# A nanobody against the S4 domain-containing protein YaaA

Target, YaaA from the Terrabacteria group: MKEIRIKTEYITLGQFLKFISIIGSGSDAKLFLENEEVYVNDEKEDRRGRKLYPNYIIRVLDEEYKVV

Starting nanobody, numbered sequentially along its chain: QVQLVESGGGSVQAGGSLRLSCAASGRTSSIVAMAWFRQAPGKERENVAVINSGGILDYYAESVKGRFTISRDNAKNTVYLQMNSLKPEDTAVYYCAATTTGGISLQILLLADYWGQGTQVTVSS

Co-folded model of the target and the binder:
């Protein structure tokens, strides 16, 4: 599980998704289609404005991330 | 277009420190995150640390947590990697990378839109 540290009260899902794109490996790059499902705390989420607070778990493209 | 130029690499004994710099030029306002990667001989390139343009998000690979610090100087469009308590396994070519708005990395989840040429770090025991 990859830990993403934030220095603010929260970040939006949109900010989070842009940030994690650079972490992935080039050999395992996946096409991020508009239909890819994103889960926040095990619930499907499609709003880019969803606020993410510390200890939230985000799952996307079979990877899990924790906001810390 | 964005150009990235690394500097600060070199040789150091184990336990020592180095500071790498990555200066960005060109359309720097389009940068949303900058990162350090490294590649040792015979190994795949790996992410070391990431910081976003606002400086409010960062990430470190587990192998460097507590030893390396990524930071940025907004006035100079420069990102730094302070490397402390260096180990022989930190020996690698270190690359600076950037992701930008409108780049293809957000569509196909690639590593980065722009890459520097790399700087060698050698840690001897």
């Amino acid at each position: 599980m990859k830990e993403i540290r934030i220095k603010t009260e929260y970040i939006t899902l949109g900010q989070f998704l842009k940030f994690i794109s650079i972490i992935g490996s080039g050999s395992d790059a996946k096409l991020f289609l508009e239909n890819e499902e994103v889960y926040v705390n095990d619930e499907k989420e499609d709003r880019r404005g969803r606020k993410l607070y510390p200890n939230y778990i985000i799952r996307v493209l079979d990877e899990e991330y924790k906001v810390v | 277009q964005v150009q990235l130029v690394e500097s600060g690499g070199g040789s150091v004994q184990a336990g020592g420190s180095l500071r790498l710099s990555c200066a960005a030029s060109g359309r720097t306002s389009s940068i949303v995150a900058m990162a350090w990667f490294r590649q040792a001989p015979g190994k795949e390139r790996e992410n070391v640390a990431v910081i976003n343009s606002g400086g409010i998000l960062d990430y470190y690979a587990e192998s460097v947590k507590g030893r390396f610090t990524i930071s940025r100087d907004n006035a100079k469009n420069t990102v730094y990697l302070q490397m402390n308590s260096l180990k022989p396994e930190d020996t690698a070519v270190y690359y600076c990378a950037a992701t930008t708005t409108g780049g293809i990395s957000l569509q196909i989840l690639l590593l980065a839109d722009y890459w520097g040429q790399g700087t060698q770090v050698t840690v001897s025991s």

All structures and effects on binding described here were computed, and none was measured.

## 1. p.Asn52Val and p.Leu109Met

The binder bearing p.Asn52Val and p.Leu109Met was predicted to engage the target far less tightly than the starting design, which remained the baseline. Binder Asn52, in CDR2, had rested against target Phe19, while Leu109, in CDR3, had only grazed target Ser21 and Phe32. The mutant could not be placed reliably on the target. Branched valine may have fitted poorly beside Phe19, but the two effects could not be separated.

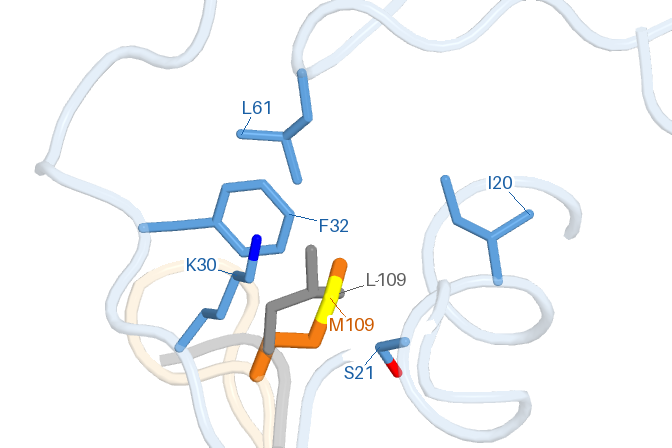
Binder p.Leu109Met near target Ser21 and Phe32, with the old side chain gray, the new one orange and target residues blue. In every panel, a dashed line is a polar contact in that particular model; the text goes by what most predictions agree on, which may be fewer bonds.

## 2. p.Ile51Arg and p.Leu110Tyr

Together, p.Ile51Arg and p.Leu110Tyr pushed predicted binding sharply downward and were dropped. Binder Ile51 in CDR2 had brushed target Phe19, and Leu110 in CDR3 had brushed target Ser21 and Ala29. No dependable pose emerged, and such faint contacts did not explain so large a loss.

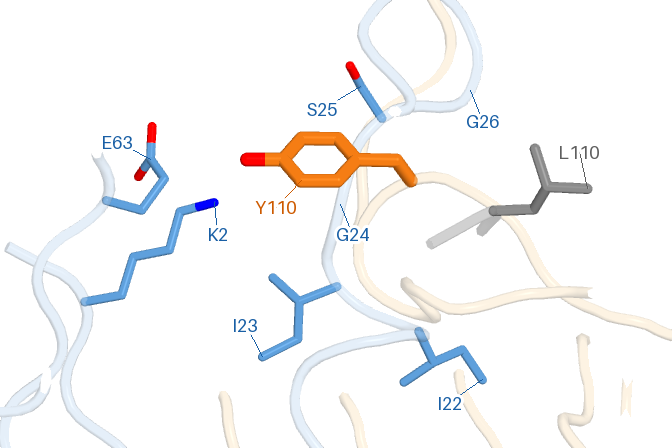
Binder p.Leu110Tyr overlaid on the baseline pose, with target Ile22, Ile23 and Gly24.

## 3. p.Leu57Trp and p.Ala98Ile

The p.Leu57Trp and p.Ala98Ile substitutions seemed to hurt modelled binding badly, so the baseline stood. Binder Leu57 in CDR2 had nestled against a hydrophobic patch formed by target Ile6, Ile11 and Phe19. Ala98 in CDR3 had just reached target Ile22. Both replacements added bulk and may have crowded the interface, although the mutant's pose was too uncertain to show this.

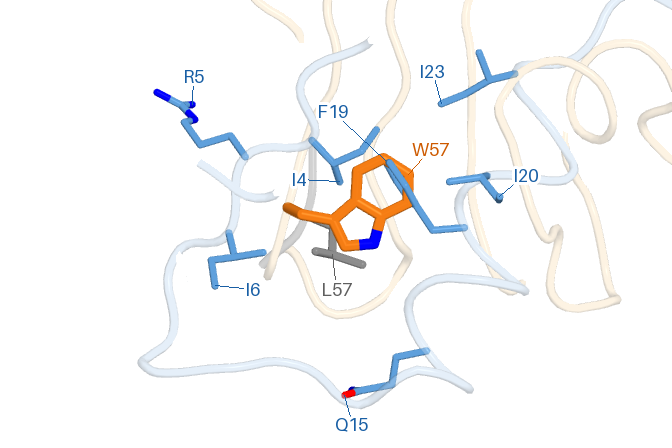
Binder p.Leu57Trp overlaid on the baseline pose, with target Ile6, Ile11 and Phe19.

## 4. p.Leu106His and p.Leu109Val

Predicted affinity with p.Leu106His and p.Leu109Val was severely compromised, and neither was kept. In the binder's CDR3, Leu106 had made no consistent target contact, and Leu109 had only skimmed target Ser21 and Phe32. The mutant had no trustworthy pose, and the old contacts left the result unexplained.

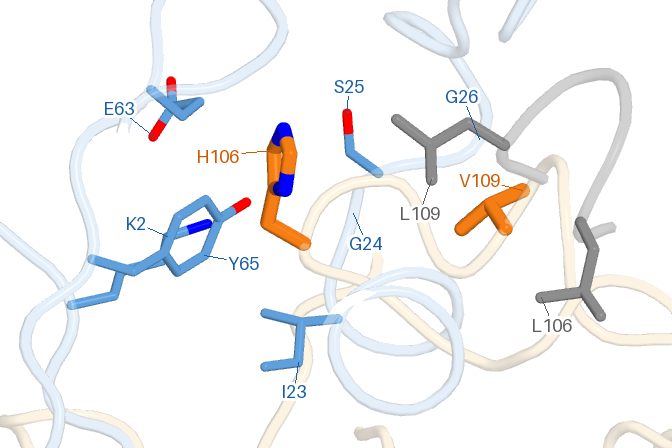
Binder p.Leu106His and p.Leu109Val overlaid on the baseline pose, with target Ile23, Gly24 and Ser25.

## 5. p.Leu57Asp and p.Leu106Glu

The binder bearing p.Leu57Asp and p.Leu106Glu was expected to hold the target less tightly than the baseline and was set aside. Its placement was uncertain. Binder Leu106 had no stable contact to lose, whereas Leu57 had covered target Ile6, Ile11 and Phe19. Burying a carboxylate against nonpolar side chains is costly, which made position 57 a plausible contributor.

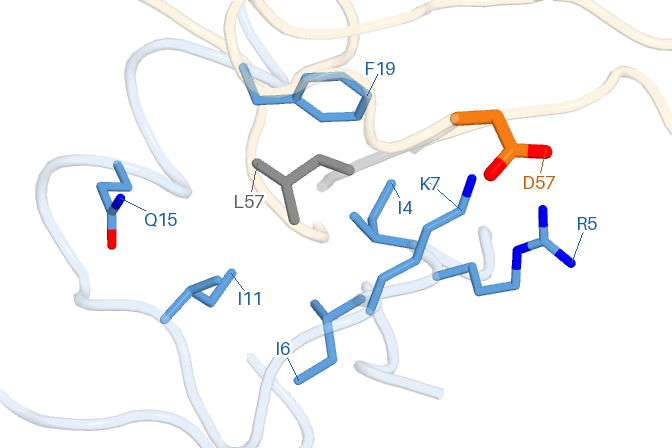
Binder p.Leu57Asp overlaid on the baseline pose, with target Ile6, Ile11 and Phe19.

## 6. p.Leu57Lys and p.Leu109Met

Combining p.Leu57Lys with p.Leu109Met drove computed binding far downward, leaving the baseline in place. No reliable pose was found. Like aspartate, lysine put a charge where binder Leu57 had met the target's hydrophobic patch, suggesting that neither sign of charge suited it. However, p.Leu109Met had also appeared in the first mutant and could have shared the blame.

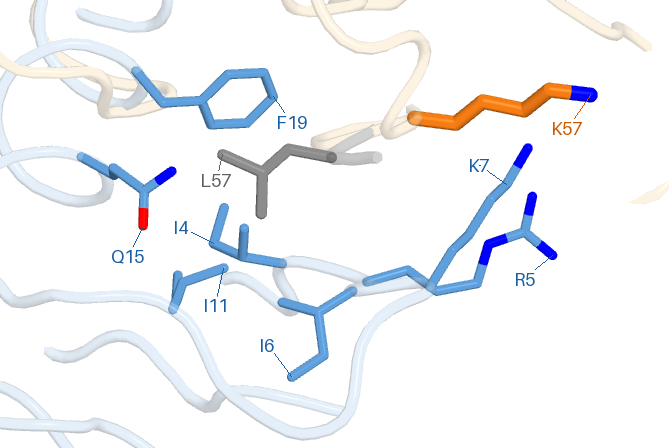
Binder p.Leu57Lys overlaid on the baseline pose, with target Ile6, Ile11 and Phe19.

## 7. p.Ile108Leu and p.Leu111Pro

The p.Ile108Leu and p.Leu111Pro substitutions seemed to do essentially nothing to predicted binding and were not adopted. In CDR3, binder Ile108 had leaned on target Leu31, and Leu111 on target Ser25. Neither replacement kept a steady contact, and binder Ala33 in CDR1 also let go of target Ile22. These contacts therefore appeared to contribute little in this pose.

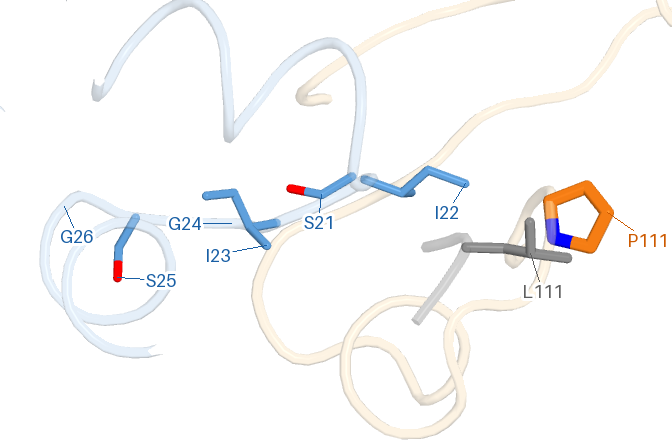
Binder p.Leu111Pro with target Gly24, Ser25 and Gly26.

## 8. p.Tyr59Arg and p.Leu111Thr

Computed affinity with p.Tyr59Arg and p.Leu111Thr was heavily compromised, and the pair was discarded. Binder Tyr59 in CDR2 had lain against target Lys2, Ile4, Phe19 and Ile23, while Leu111 had met target Ser25. The mutant could not be positioned with confidence. Because the previous mutant had tolerated losing Leu111, suspicion fell on exchanging an aromatic ring for a positive charge beside a lysine and a largely nonpolar surface.

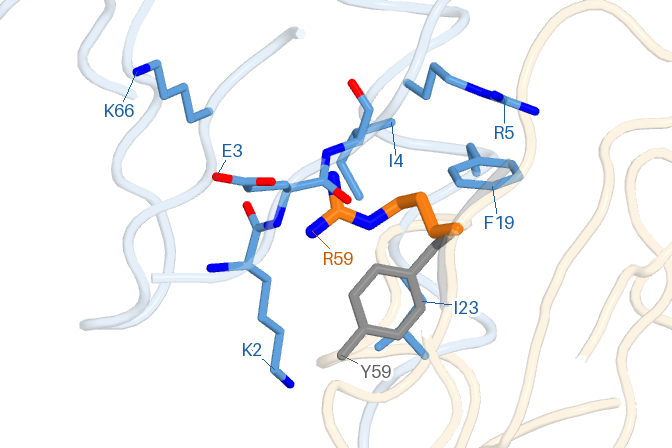
Binder p.Tyr59Arg overlaid on the baseline pose, with target Lys2, Ile4, Phe19 and Ile23.

## 9. p.Asp58Glu and p.Gln107Pro

The binder bearing p.Asp58Glu and p.Gln107Pro was predicted to engage the target far more tightly and became the baseline. In CDR2, Asp58 had packed against target Arg5, forming a salt bridge and a backbone hydrogen bond with it. Glu58, longer by a methylene group, kept the backbone bond but packed and paired its charge with target Lys7. In CDR3, Gln107 had grazed target Leu31, Phe32 and Leu33, whereas Pro107 sat against target Gly24.

The pose shifted, and binder Ala33, Ala35 and Val50 lost their packing against target Ile22. In the new arrangement, binder Ile108 formed a backbone hydrogen bond with Ile22, and both Ile108 and Leu109 met target Ile23. Glutamate's reach and proline's rigidity may each have helped, but neither was tested alone.

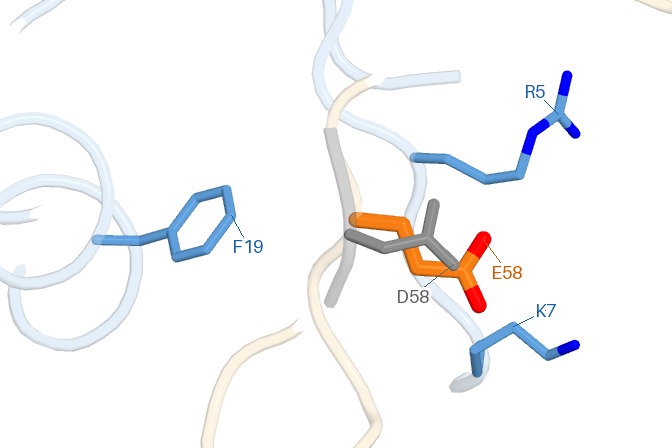
Binder p.Asp58Glu with target Arg5, Lys7 and Phe19.

## 10. p.Ala33Ile and p.Ile108Phe

Introducing p.Ala33Ile and p.Ile108Phe pushed modelled binding steeply downward, and neither was retained. Binder Ala33 had scarcely reached target Ile22, while Ile33 pressed against target Lys18, Phe19 and Ile22. Binder Phe108 gave up the hold on target Ile22 and Ile23 for packing against Gly24, Val60 and Leu61 and a backbone hydrogen bond with Gly26. The pose moved, and binder Val50 regained target Ile22. The new contacts apparently did not compensate for the arrangement they displaced.

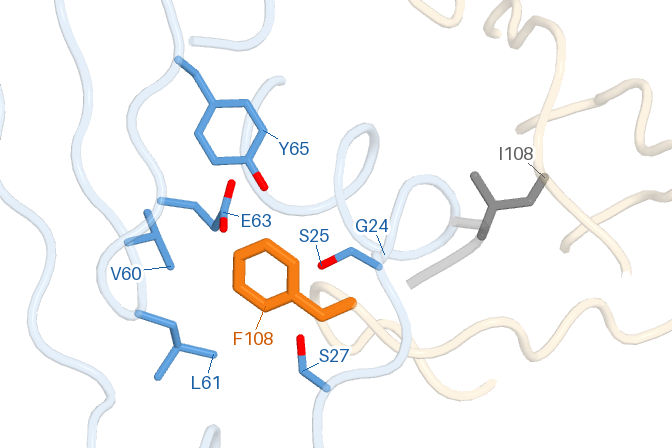
Binder p.Ile108Phe with target Gly24, Val60 and Leu61, the baseline overlaid on the mutant's pose.

## 11. p.Leu57Ala and p.Leu109Ile

The p.Leu57Ala and p.Leu109Ile substitutions seemed to hurt predicted binding greatly and were dropped. Binder Leu57 had covered target Ile11 and Phe19, and Leu109 had rested on target Ile23. No credible pose was obtained. Alanine may have been too short to cover the hydrophobic patch, while isoleucine's branching near the backbone may have disturbed CDR3.

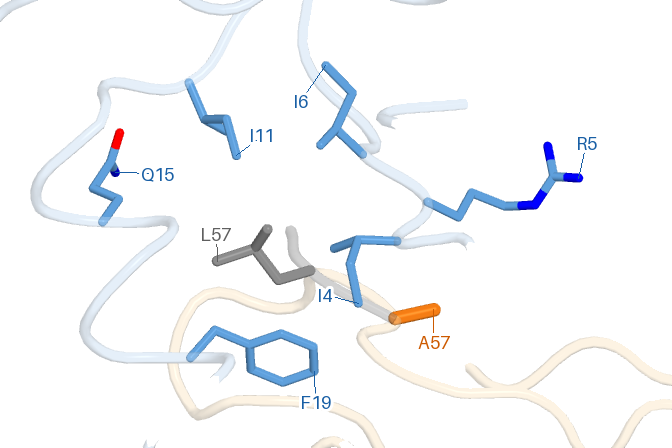
Binder p.Leu57Ala overlaid on the baseline pose, with target Ile11 and Phe19.

## 12. p.Ile108Phe and p.Leu109Ile

Expected affinity with p.Ile108Phe and p.Leu109Ile was greatly compromised, so the baseline held. In a shifted pose, both binder residues left target Ile23 for Phe32, and position 108 lost its packing and backbone bond with target Ile22. Binder Thr99 in CDR3 picked up contact with Ile22. Since both replacements were hydrophobic, the loss suggested that shape mattered here too.

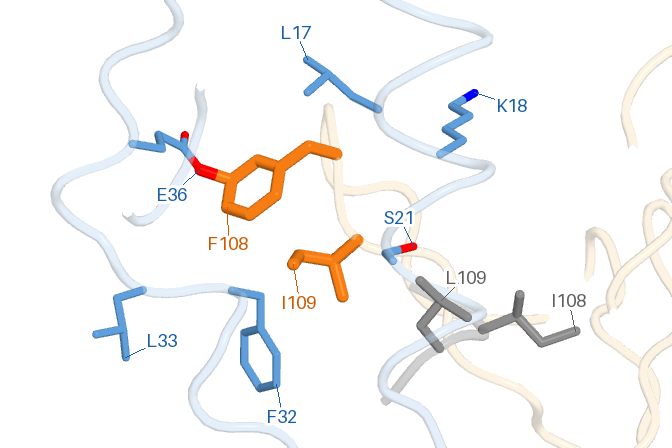
Binder p.Ile108Phe and p.Leu109Ile with target Ser21, Phe32 and Leu33, the baseline overlaid on the mutant's pose.

## 13. p.Ile104Phe and p.Leu111Asn

The binder bearing p.Ile104Phe and p.Leu111Asn was computed to engage the target more tightly than the baseline and replaced it, carrying Glu58 and Pro107 along. Neither CDR3 position touched the target consistently before or after, so the contacts did not explain the gain. A change in loop conformation, or the exchange of an exposed leucine for a polar residue, was a possible cause.

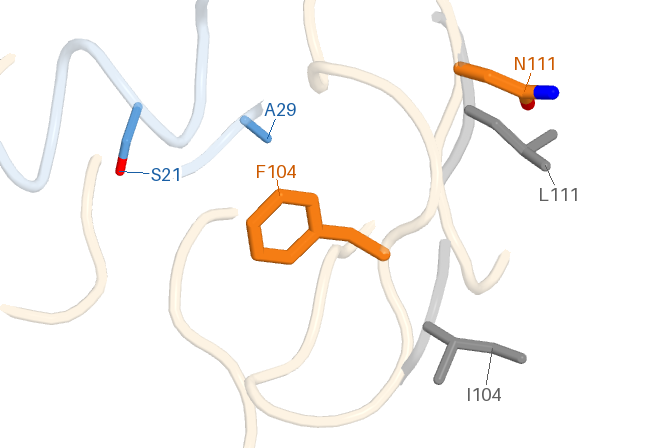
Binder p.Ile104Phe and p.Leu111Asn with target Ser21 and Ala29.

## 14. p.Val32Ile and p.Phe104Leu

Basically, p.Val32Ile and p.Phe104Leu moved predicted binding neither up nor down, and the baseline stayed. In CDR1, binder Ile32 lay against target Ile22 as valine had, while position 104 still lacked a steady contact. Binder Leu57 gained contact with target Gln15 to no evident benefit. An aromatic ring at 104 thus seemed dispensable, at least alongside Ile32.

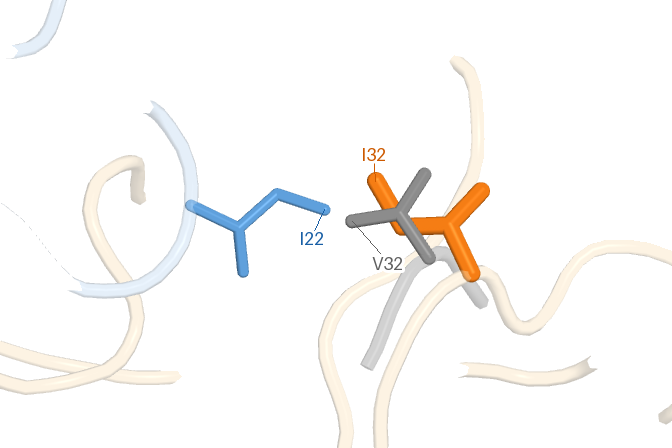
Binder p.Val32Ile with target Ile22.

## 15. p.Ile108Leu and p.Leu109Gly

The p.Ile108Leu and p.Leu109Gly substitutions seemed to hurt computed binding and were not kept. Binder Leu108 met target Ile20 instead of Ile22 and Ile23, losing the backbone bond, and Gly109 had no side chain to lay on Ile23. As the pose moved, binder Val32 left target Ile22, binder Val50 and Tyr59 left Ile23, and Tyr59 gained target Ile4. Leucine at 108 had been tolerated in mutant 7, so the cost may have come from flexible glycine or from position 108's different role in this baseline.

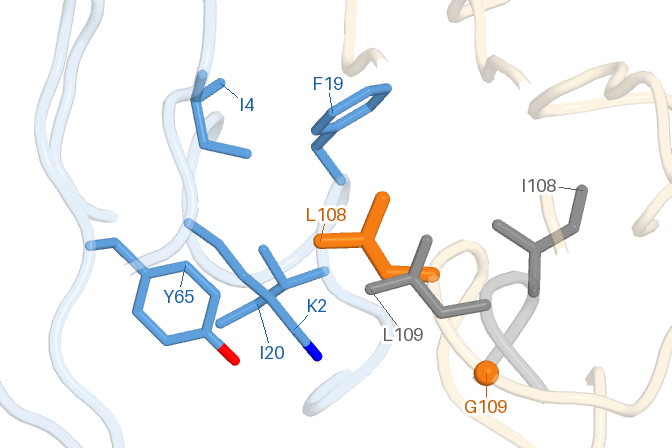
Binder p.Ile108Leu and p.Leu109Gly with target Phe19 and Ile20, the baseline overlaid on the mutant's pose.

## 16. p.Ile51Phe and p.Leu109Tyr

Modelled affinity with p.Ile51Phe and p.Leu109Tyr was severely compromised, and the mutant was set aside. Binder position 51 only brushed target Phe19 with either side chain, but Tyr109 left target Ile23 for Lys2 and Tyr65. The pose shifted, with the same contact changes at binder Val32, Val50 and Tyr59 as in mutant 15. Tyrosine may have been too large for leucine's place, though Phe51 could also have disturbed the nanobody's own packing.

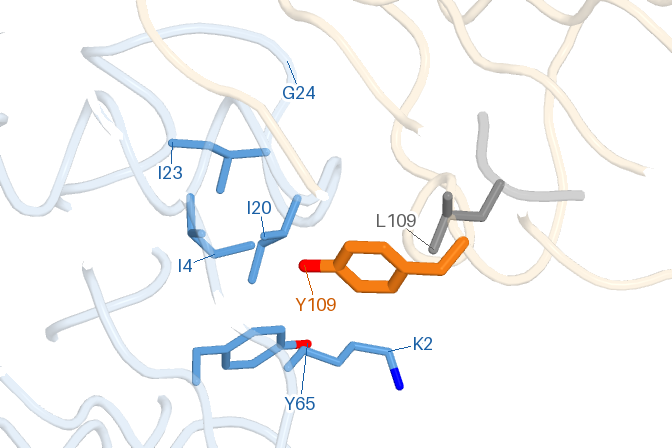
Binder p.Leu109Tyr with target Lys2, Ile23 and Tyr65.

## 17. p.Gly55Arg and p.Phe104Met

The binder bearing p.Gly55Arg and p.Phe104Met was predicted to grip the target far less tightly than the baseline and was discarded. Position 55 in CDR2 grazed target Lys7 before and after, and position 104 still had no stable contact. Nevertheless, the pose moved, and binder Val32, Val50 and Tyr59 changed contacts as in mutant 15. Arginine may have strained a turn suited to glycine or repelled Lys7, but the direct contacts did not establish a cause.

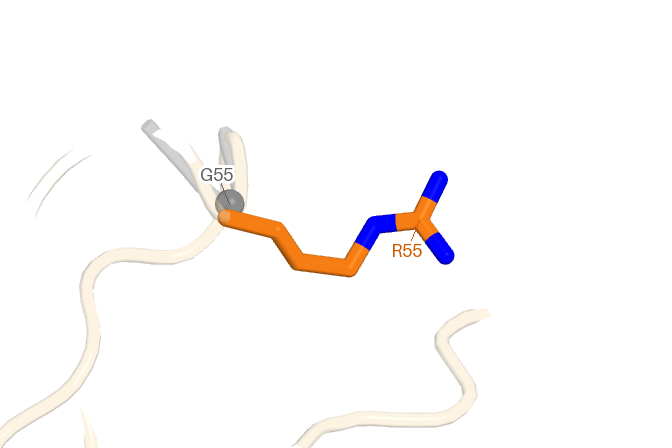
Binder p.Gly55Arg, with no target residue near enough to be drawn.

## 18. p.Val50Ala and p.Pro107Arg

Together, p.Val50Ala and p.Pro107Arg pushed predicted binding downward and were not adopted. In CDR2, the shorter Ala50 kept target Phe19 but lost Ile23, while Arg107 gave up proline's contacts with target Ile23 and Gly24. In the altered pose, binder Ala33 and Ala35 reached target Ile22, and binder Asn47 reached Ile23. However, binder Val32 lost Ile22, Glu58 lost its packing against target Lys7, and Ile108 lost its backbone bond. Either substitution could have loosened the cluster around Ile23.

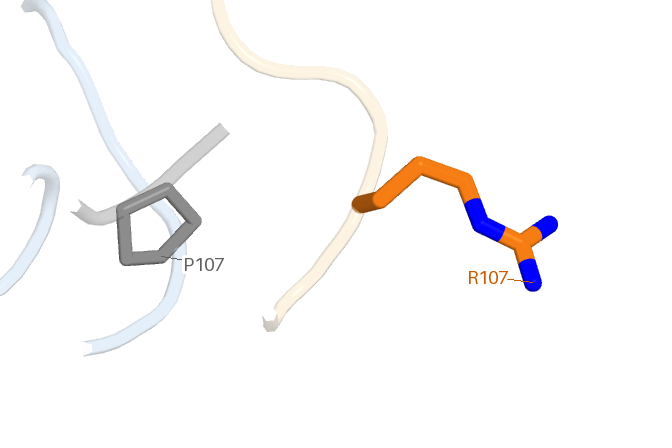
Binder p.Pro107Arg, the baseline overlaid on the mutant's pose, with no target residue near enough to be drawn.

## The resulting design and the target's preferences

Mutant 13 was the best design overall, carrying p.Asp58Glu, p.Ile104Phe, p.Gln107Pro and p.Leu111Asn. It was predicted to bind far better than the start, although its interface was modelled with only moderate confidence.

Final nanobody: QVQLVESGGGSVQAGGSLRLSCAASGRTSSIVAMAWFRQAPGKERENVAVINSGGILEYYAESVKGRFTISRDNAKNTVYLQMNSLKPEDTAVYYCAATTTGGFSLPILLNADYWGQGTQVTVSS

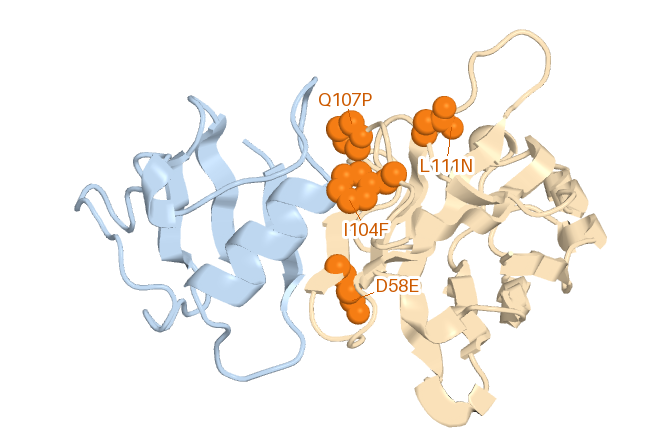
The whole final complex, with the target pale blue, the binder pale orange and the side chains that differ from the start as orange spheres.

The predictions favored hydrophobic cover for target Phe19, Ile22 and Ile23. Binder Val50, Asn52, Leu57 and Tyr59 surrounded Phe19, with a medium-sized aliphatic side chain preferred at 57 and an aromatic ring at 59. Valine or isoleucine at binder position 32 served against Ile22. In CDR3, rigid Pro107 and aliphatic Ile108 and Leu109 gathered around Ile23, with the backbone of Ile108 bonded to Ile22.

The favored design also made polar contacts along the target's N-terminal strand and the following loop. Binder Ile56 and Glu58 formed backbone hydrogen bonds with target Lys7 and Arg5, respectively. Salt bridges joined binder Glu58 to target Lys7 and framework Lys65 to target Glu3.

The predictions disfavored mutants with a charged, tiny or bulky residue at binder position 57, arginine at 55, 59 or 107, or phenylalanine at 108, as well as every tested replacement of Ile51 or Leu109. Because substitutions always came in pairs, these preferences remained inferences. Overall, the models favored keeping CDR2 and CDR3 seated together on the target's hydrophobic helical surface over gaining contacts that pulled them elsewhere.